The starting design was an 81-residue minibinder directed at xyloglucan-specific endo-beta-1,4-glucanase 1 from Phytophthora nicotianae. All structures and binding outcomes described here were computed, not measured.

Target sequence: GEYCGQWDWAKSTQYTVYNNLWNKNAAASGSQCTGVDKISGSTIGWHTSYTWTGGAATEVKSYSNAALIFSPKQIKNIKTIPTKMKYSYSHSSGTFVADVSYDLFTSSTATGKNEYEIMIWLAAYGGAGPISSTGKAIATVTIGSNSFKLYKGPNGSTTVFSFVATKTITNFTADLQKFLTYLVNSQGLPSSQYLITLEAGTEPFVGTNAKMTVSSYSAAVN

Starting binder: MRGLNLSEEEAERKAREIIEEEIEEFRKQKDENGEYISPREAIREALEAQKDRLEHHPDLFFDAPELGHELLKQLERRLDQ

Structure prediction before any mutation:
Amino acid sequence: GEYCGQWDWAKSTQYTVYNNLWNKNAAASGSQCTGVDKISGSTIGWHTSYTWTGGAATEVKSYSNAALIFSPKQIKNIKTIPTKMKYSYSHSSGTFVADVSYDLFTSSTATGKNEYEIMIWLAAYGGAGPISSTGKAIATVTIGSNSFKLYKGPNGSTTVFSFVATKTITNFTADLQKFLTYLVNSQGLPSSQYLITLEAGTEPFVGTNAKMTVSSYSAAVN
Amino acid sequence: MRGLNLSEEEAERKAREIIEEEIEEFRKQKDENGEYISPREAIREALEAQKDRLEHHPDLFFDAPELGHELLKQLERRLDQ
Repeated sequence: GEYCGQWDWAKSTQYTVYNNLWNKNAAASGSQCTGVDKISGSTIGWHTSYTWTGGAATEVKSYSNAALIFSPKQIKNIKTIPTKMKYSYSHSSGTFVADVSYDLFTSSTATGKNEYEIMIWLAAYGGAGPISSTGKAIATVTIGSNSFKLYKGPNGSTTVFSFVATKTITNFTADLQKFLTYLVNSQGLPSSQYLITLEAGTEPFVGTNAKMTVSSYSAAVN
Repeated sequence: MRGLNLSEEEAERKAREIIEEEIEEFRKQKDENGEYISPREAIREALEAQKDRLEHHPDLFFDAPELGHELLKQLERRLDQ
């Protein structure tokens, strides 16, 4: 079924799929509903549909996402983080601003507060851009067969790293440990940090009759 | 995320709007006898929902942790009145 409440979710063995309309009141009007379409082993299909009108096109309204259920684990002890994500996005004509992204959080303890946020943007529609102290990428990195511009900036007390794909990726396969080890080796992320959250979804800023359909999603932390 | 560093004032305003909407939705509920729950019961329901979210789904608030705490604080204050 579909659920449209600000904090509604559907939980399975391996994923919680959140509507997560945390900033909906930044829009002049709108709504968003999310639903799980299928579950086959460790793979899920899901979707989110919305209209967000008015407010600033630079303000995120929500982050509907699939959150992996896993036990926190230090980066240095992670072997791989295999993931696949295949999705499509439709919308009515007019202004459309959104990203499709993974969102990972780390902490110095297994149960502590977030200290680092690592985003991997597969798409940046309509001029969406990440948190950045300078407005400029600090590196360009090739990971697997894809090129990313890396941005860094604060969000409150959290340091945010955002890898933004240089070309839209709608059928993504990767080992996310490669992103984390790059940050450990080159950007000062401590390898003792625990990965505590791994999510994938969409941040809408504005759009009319917009829908992201995730036809296939899987992730694991090994 | 194109995140907002929510100031204390912004978190307070956003929380007030969210709380008022949630309380209003609870107040529209009727039991099987057609009787609606009281304003104070609606506040209690919203408070228990927020406690549950903070305890079991804290990742809902990782993008705006000030908001998660402000929601709890304002609901507690309304119930004490």

A binder loop, His57 to Ala64, lay along an aromatic target surface formed by Trp7, Trp9, Tyr18, Trp22 and Phe105. Its Asp59 sat near target Glu199, and its Asp63 near target Asp103 and Glu117. The binder's N-terminal loop reached target Thr58, Gly129, Asn155 and Glu203, while its first helix met target Gln6, Asn23 and Lys24. Each candidate was compared with the template, the best design at that point.

## Candidate 1: L4F+H57N+A64N

In essence, L4F+H57N+A64N greatly reduced predicted binding. Binder His57 had hydrogen-bonded to target Trp9 and Tyr18, Ala64 had rested on target Trp22, and Leu4 had grazed target Asn155. The mutant could not be placed reliably, and no single mutation could be blamed.

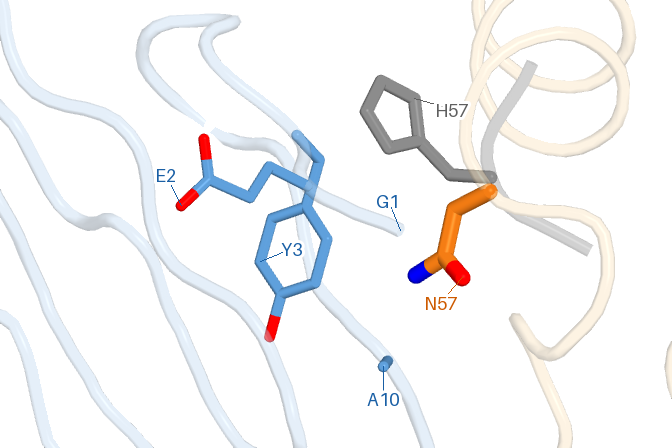
H57N, with the old binder overlaid on the new pose, showing the old side chain in gray, the new in orange and target Gly1, Glu2, Tyr3 and Ala10 in blue. Here and below, any dashes link polar atoms that lie close in one sampled model; a bond that most other predictions lack is treated as absent in the text.

## Candidate 2: M1W+R2Y+L60M

With M1W+R2Y+L60M, the binder was predicted to bind about as well as before, and the template was retained. Binder Trp1 left target Glu203 for a patch including Thr58, Gly129 and Phe205, whereas Tyr2 lost the arginine's hold on Thr58 and Gly129. Binder Met60, like the leucine, lay against target Trp7 and Tyr18. Gains and losses may have cancelled.

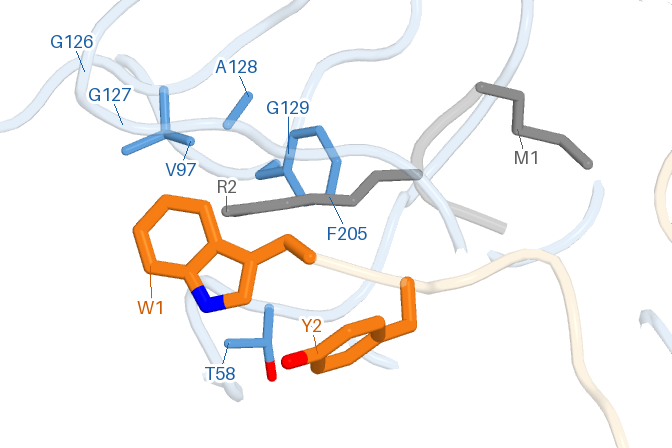
M1W+R2Y near target Thr58, Val97, Gly129 and Phe205, with the old binder overlaid on the new pose.

## Candidate 3: R2L+L4H+L71Y

The binder was modified through R2L+L4H+L71Y, and its predicted affinity fell. Binder Arg2 had hydrogen-bonded to the backbone of target Gly129, which a leucine side chain cannot do. Leu4 and the third helix's Leu71 had only brushed target Asn155 and Trp7, respectively. No dependable pose emerged to reveal the cause.

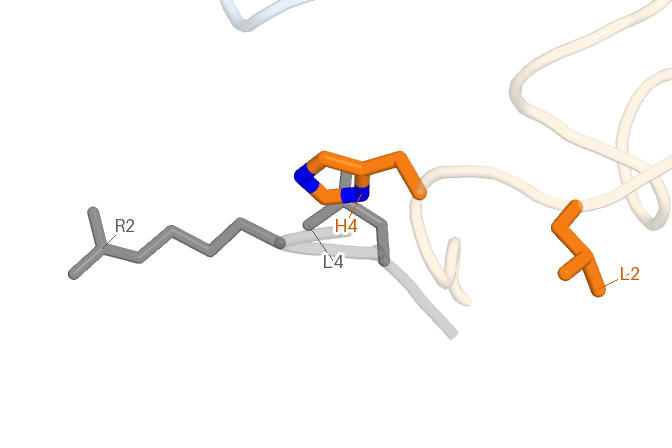
R2L+L4H, with the old binder overlaid on the new pose and no target residue near enough to draw.

## Candidate 4: M1L+R53L+F61V

For predicted binding, M1L+R53L+F61V was very harmful. Binder Arg53, in the second helix, and Phe61 had both leaned on target Trp7, and Met1 on target Glu203. Smaller side chains may have left Trp7 poorly covered, although the mutant's placement was too uncertain to confirm this.

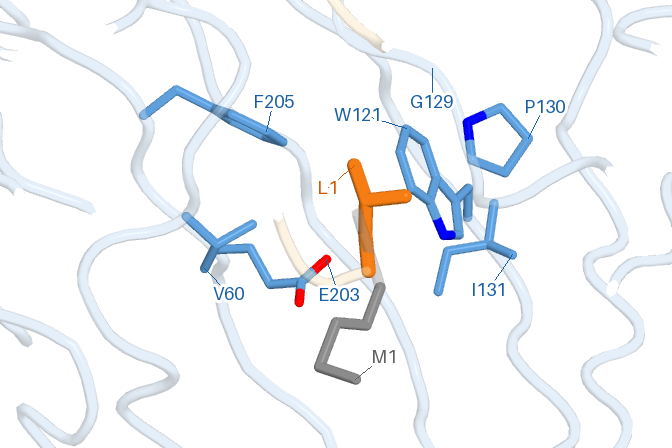
M1L near target Trp121, Gly129, Glu203 and Phe205.

## Candidate 5: L60T

What L60T did was sharply reduce predicted binding. Binder Leu60 had nestled among target Trp7, Tyr18 and Asn20, and this mutation alone left no well-defined complex. Threonine, shorter and branched next to the backbone, probably could not fill that space.

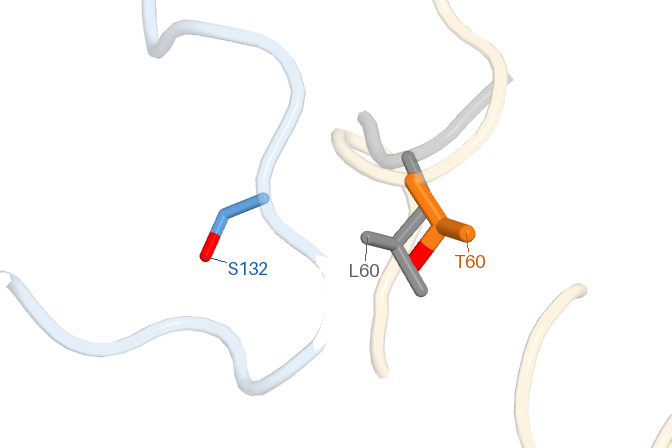
L60T near target Ser132, with the old binder overlaid on the new pose.

## Candidate 6: D59N

D59N made the modelled binder bind far better, and this candidate became the template. Binder Asp59 had lain against target Tyr18 with its negative charge close to target Glu199. Asn59 kept the packing and hydrogen-bonded to both residues. A neutral amide of similar size likely turned repulsion into attraction.

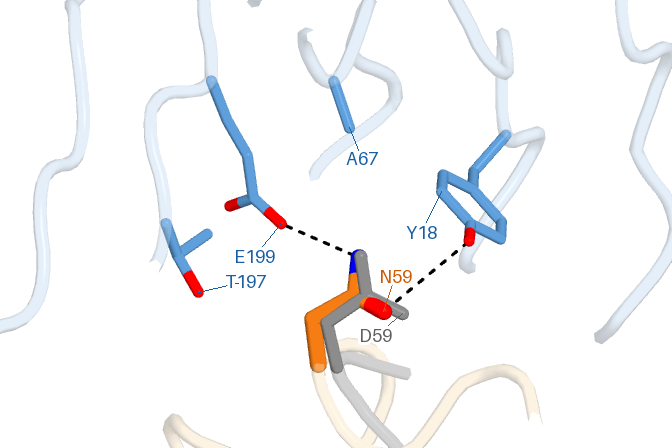
D59N beside target Tyr18, Ala67, Thr197 and Glu199.

## Candidate 7: R2L+N59Y+L60V

On introduction of R2L+N59Y+L60V, computed affinity fell steeply. The binder gave up the arginine touching target Thr58, the amide bonded to target Tyr18 and Glu199, and the leucine beside target Trp7. No reliable pose remained. Valine may share threonine's poor shape for position 60, but its effect was not isolated.

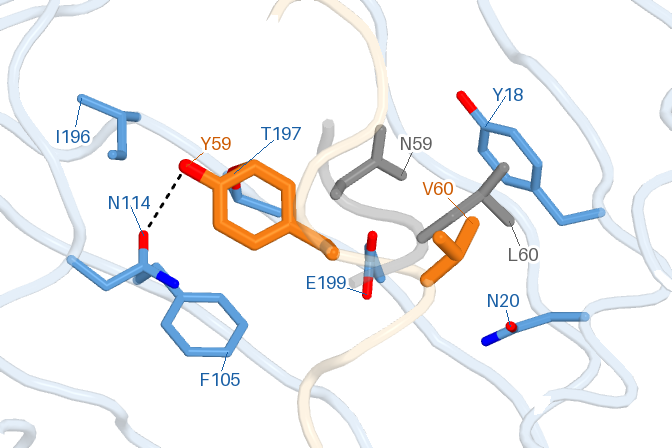
N59Y+L60V near target Tyr18, Asn20, Phe105 and Glu199.

## Candidate 8: M1L+N5H+R53W

M1L+N5H+R53W was strongly detrimental to modelled binding. Binder Met1 had contacted target Gly129 and Glu203, Asn5 had engaged target Asn155 and Gly156, and Arg53 had covered target Trp7. The binder adopted a different pose in which none of the new residues touched the target consistently.

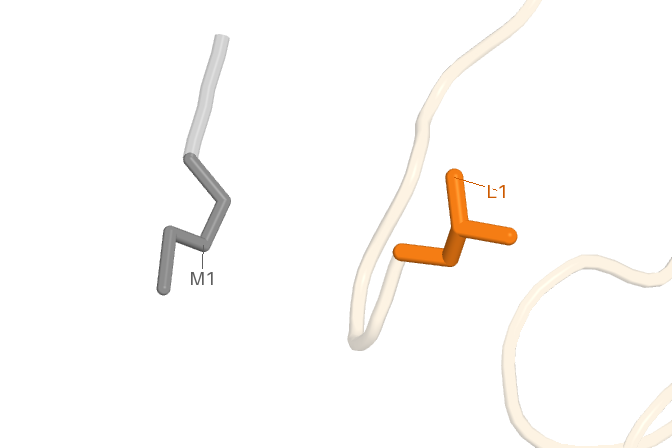
M1L, with the old binder overlaid on the new pose and no target residue within drawing range.

## Candidate 9: E21T

E21T left predicted binding essentially as it was and was not carried forward. Binder Glu21, in the first helix, had formed a salt bridge with target Lys24, which Thr21 scarcely reached. Elsewhere, binder Arg2 gained a salt bridge to target Asp103, while Asn59 lost its hydrogen bond to target Tyr18. The Lys24 bridge appeared dispensable, or its loss was offset.

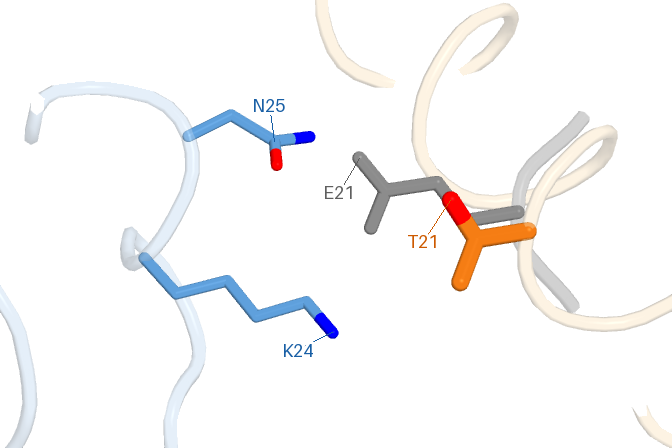
E21T beside target Lys24 and Asn25.

## Candidate 10: M1N

With M1N, the binder was expected to bind better, and the mutation joined D59N in the template. Binder Met1 had lain against target Glu203 and shared a backbone hydrogen bond with target Gly129. Asn1 only skimmed target Glu117, Met119, Ile131 and Glu203, so the contacts did not explain the gain.

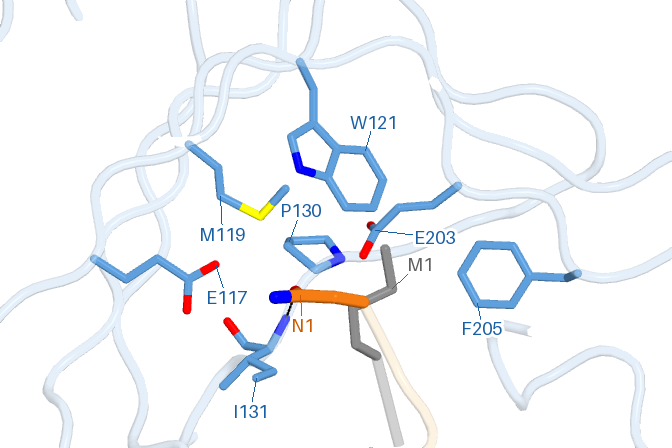
M1N near target Glu117, Met119, Ile131 and Glu203.

## Candidate 11: E17A+E21D+D63Q

The binder was altered through E17A+E21D+D63Q, and its predicted affinity rose, so all three mutations entered the template. Binder Asp63 had faced the like charges of target Asp103, Glu117 and Glu203. Neutral Gln63 hydrogen-bonded to target Trp22 and Glu203 and lay against target Tyr63. In the first helix, Ala17 replaced a hydrogen bond to target Asn25 with packing, while Asp21 bonded to Asn25 and kept the bridge to target Lys24. Binder Arg2 also gained a salt bridge to target Glu117. Relief of repulsion was a plausible cause, but no mutation was tested alone.

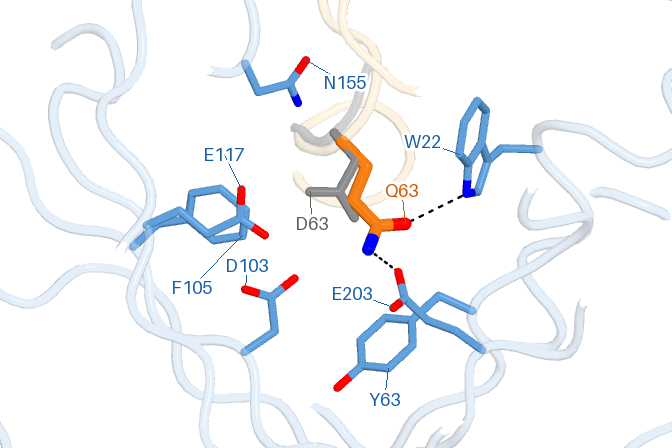
D63Q among target Trp22, Tyr63, Asp103, Glu117 and Glu203.

## Candidate 12: L4N+N5S+L60N

For computed binding, L4N+N5S+L60N was harmful. Binder Asn4 retained target Trp22 but lost the leucine's contact with Ile131 and Asn155. Ser5 lacked the asparagine's hydrogen bonds to the target backbone at Pro154 and Gly156. Asn60 kept the leucine's neighbours, though its polar amide may have suited their rings less well. The contributions could not be separated.

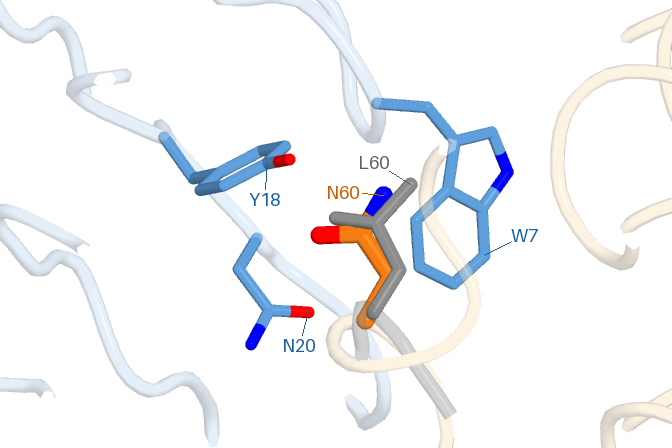
L60N against target Trp7, Tyr18 and Asn20.

## Candidate 13: G3H

The effect of G3H was to reduce predicted binding. Binder Gly3 had hardly touched the target, whereas His3 hydrogen-bonded to target Glu117 and pressed against Ile131 and Asn155. However, binder Arg2 lost its backbone bond to target Val60, and Leu4 came away from target Trp22 and Ile131. The added side chain seemed to cost its neighbours more than it contributed.

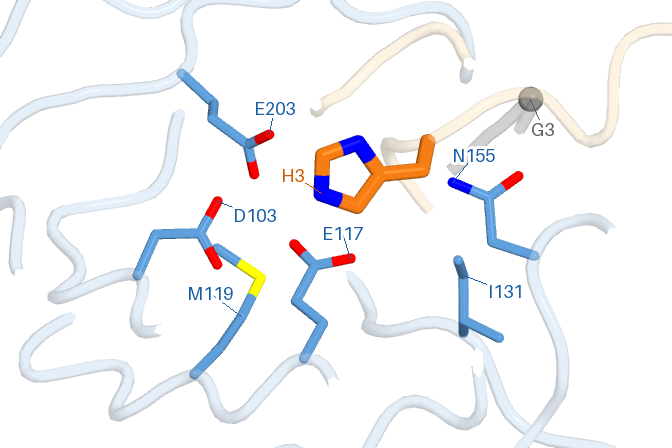
G3H near target Glu117, Ile131 and Asn155, with the old binder overlaid on the new pose.

## Candidate 14: A64Y

A64Y made the modelled binder bind far worse. Binder Tyr64 kept the alanine's contact with target Trp22 and added a hydrogen bond to it. Yet binder Arg2 parted from target Trp121 and Phe205, and Leu4 from target Asn155, suggesting that the bulky ring disturbed the N-terminal loop.

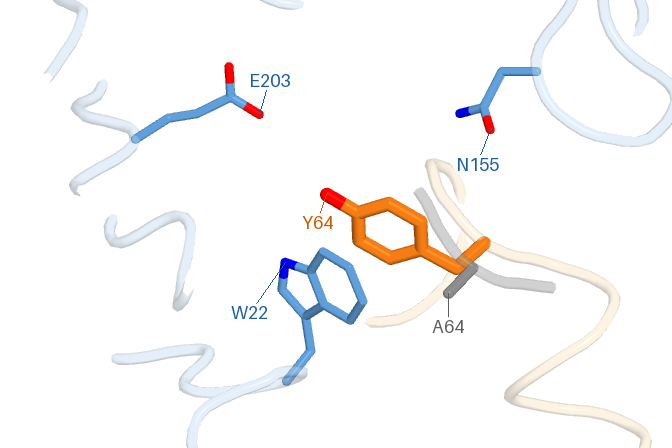
A64Y beside target Trp22, Asn155 and Glu203.

## Candidate 15: N5M

When N5M was introduced, predicted affinity fell. Binder Met5 kept a backbone hydrogen bond to target Asn155 but lost the asparagine's bonds to the backbone of Pro154 and Gly156. Binder Leu4 also slipped from target Trp22 and Asn155. The amide had probably anchored this stretch of loop.

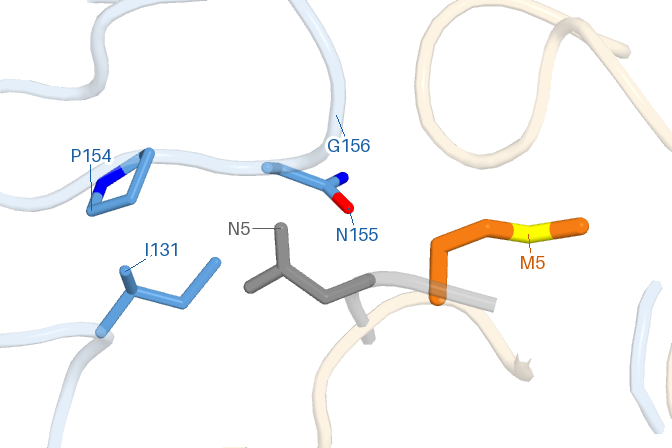
N5M near target Ile131, Pro154, Asn155 and Gly156.

## Candidate 16: Q63Y

For predicted binding, Q63Y was severely harmful. The binder's new tyrosine reached target Phe105 and hydrogen-bonded to Glu199, but gave up the glutamine's bonds to target Trp22 and Glu203. Binder Arg2 again left target Trp121 and Phe205, and Leu4 left Trp22. Neutrality alone seemed insufficient here, with the slimmer, flexible amide fitting better.

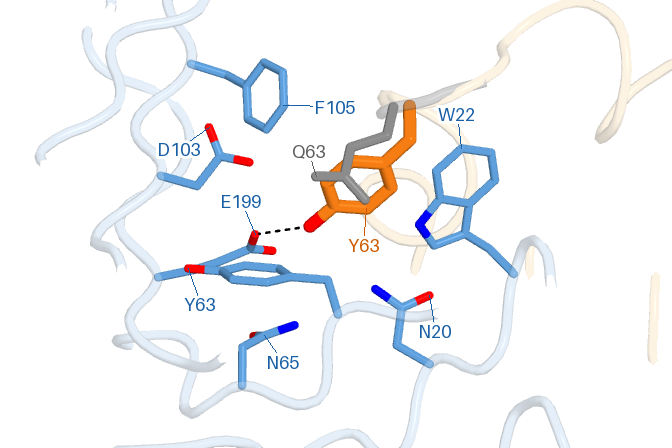
Q63Y among target Trp22, Tyr63, Phe105 and Glu199.

## The final design and the target's preferences

The best design was candidate 11, which carried M1N+E17A+E21D+D59N+D63Q. It was predicted to bind far better than the starting design, with a confidently modelled interface.

Final binder: NRGLNLSEEEAERKARAIIEDEIEEFRKQKDENGEYISPREAIREALEAQKDRLEHHPNLFFQAPELGHELLKQLERRLDQ

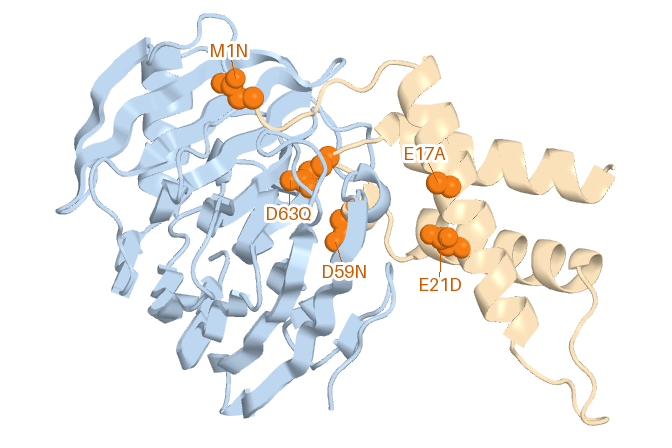
The final complex, with the target in pale blue, the binder in pale orange and side chains differing from the start as orange spheres.

The predictions favored neutral amides facing the target's acidic residues. The clearest case was binder Asn59 beside target Glu199; Gln63 beside target Glu203 fitted the pattern, although it arrived with other mutations. On the aromatic surface, they favored leucine at binder position 60, with methionine tolerated in one combination, and a small alanine at 64. Binder Arg53, His57 and Phe61 also covered this surface but were changed only in groups.

In the N-terminal loop, the preferred design had asparagine at position 1, glycine at 3 and an asparagine at 5 bonded to the target backbone. Its Arg2 paired with target Glu117 and Glu203, and its Leu4 lay against target Trp22 and Ile131. Helix position 21 appeared permissive. The predictions argued against acidic side chains near the target's carboxylates, short branched residues at 60, and rings at 3, 63 or 64, where new local contacts came with losses in the N-terminal loop.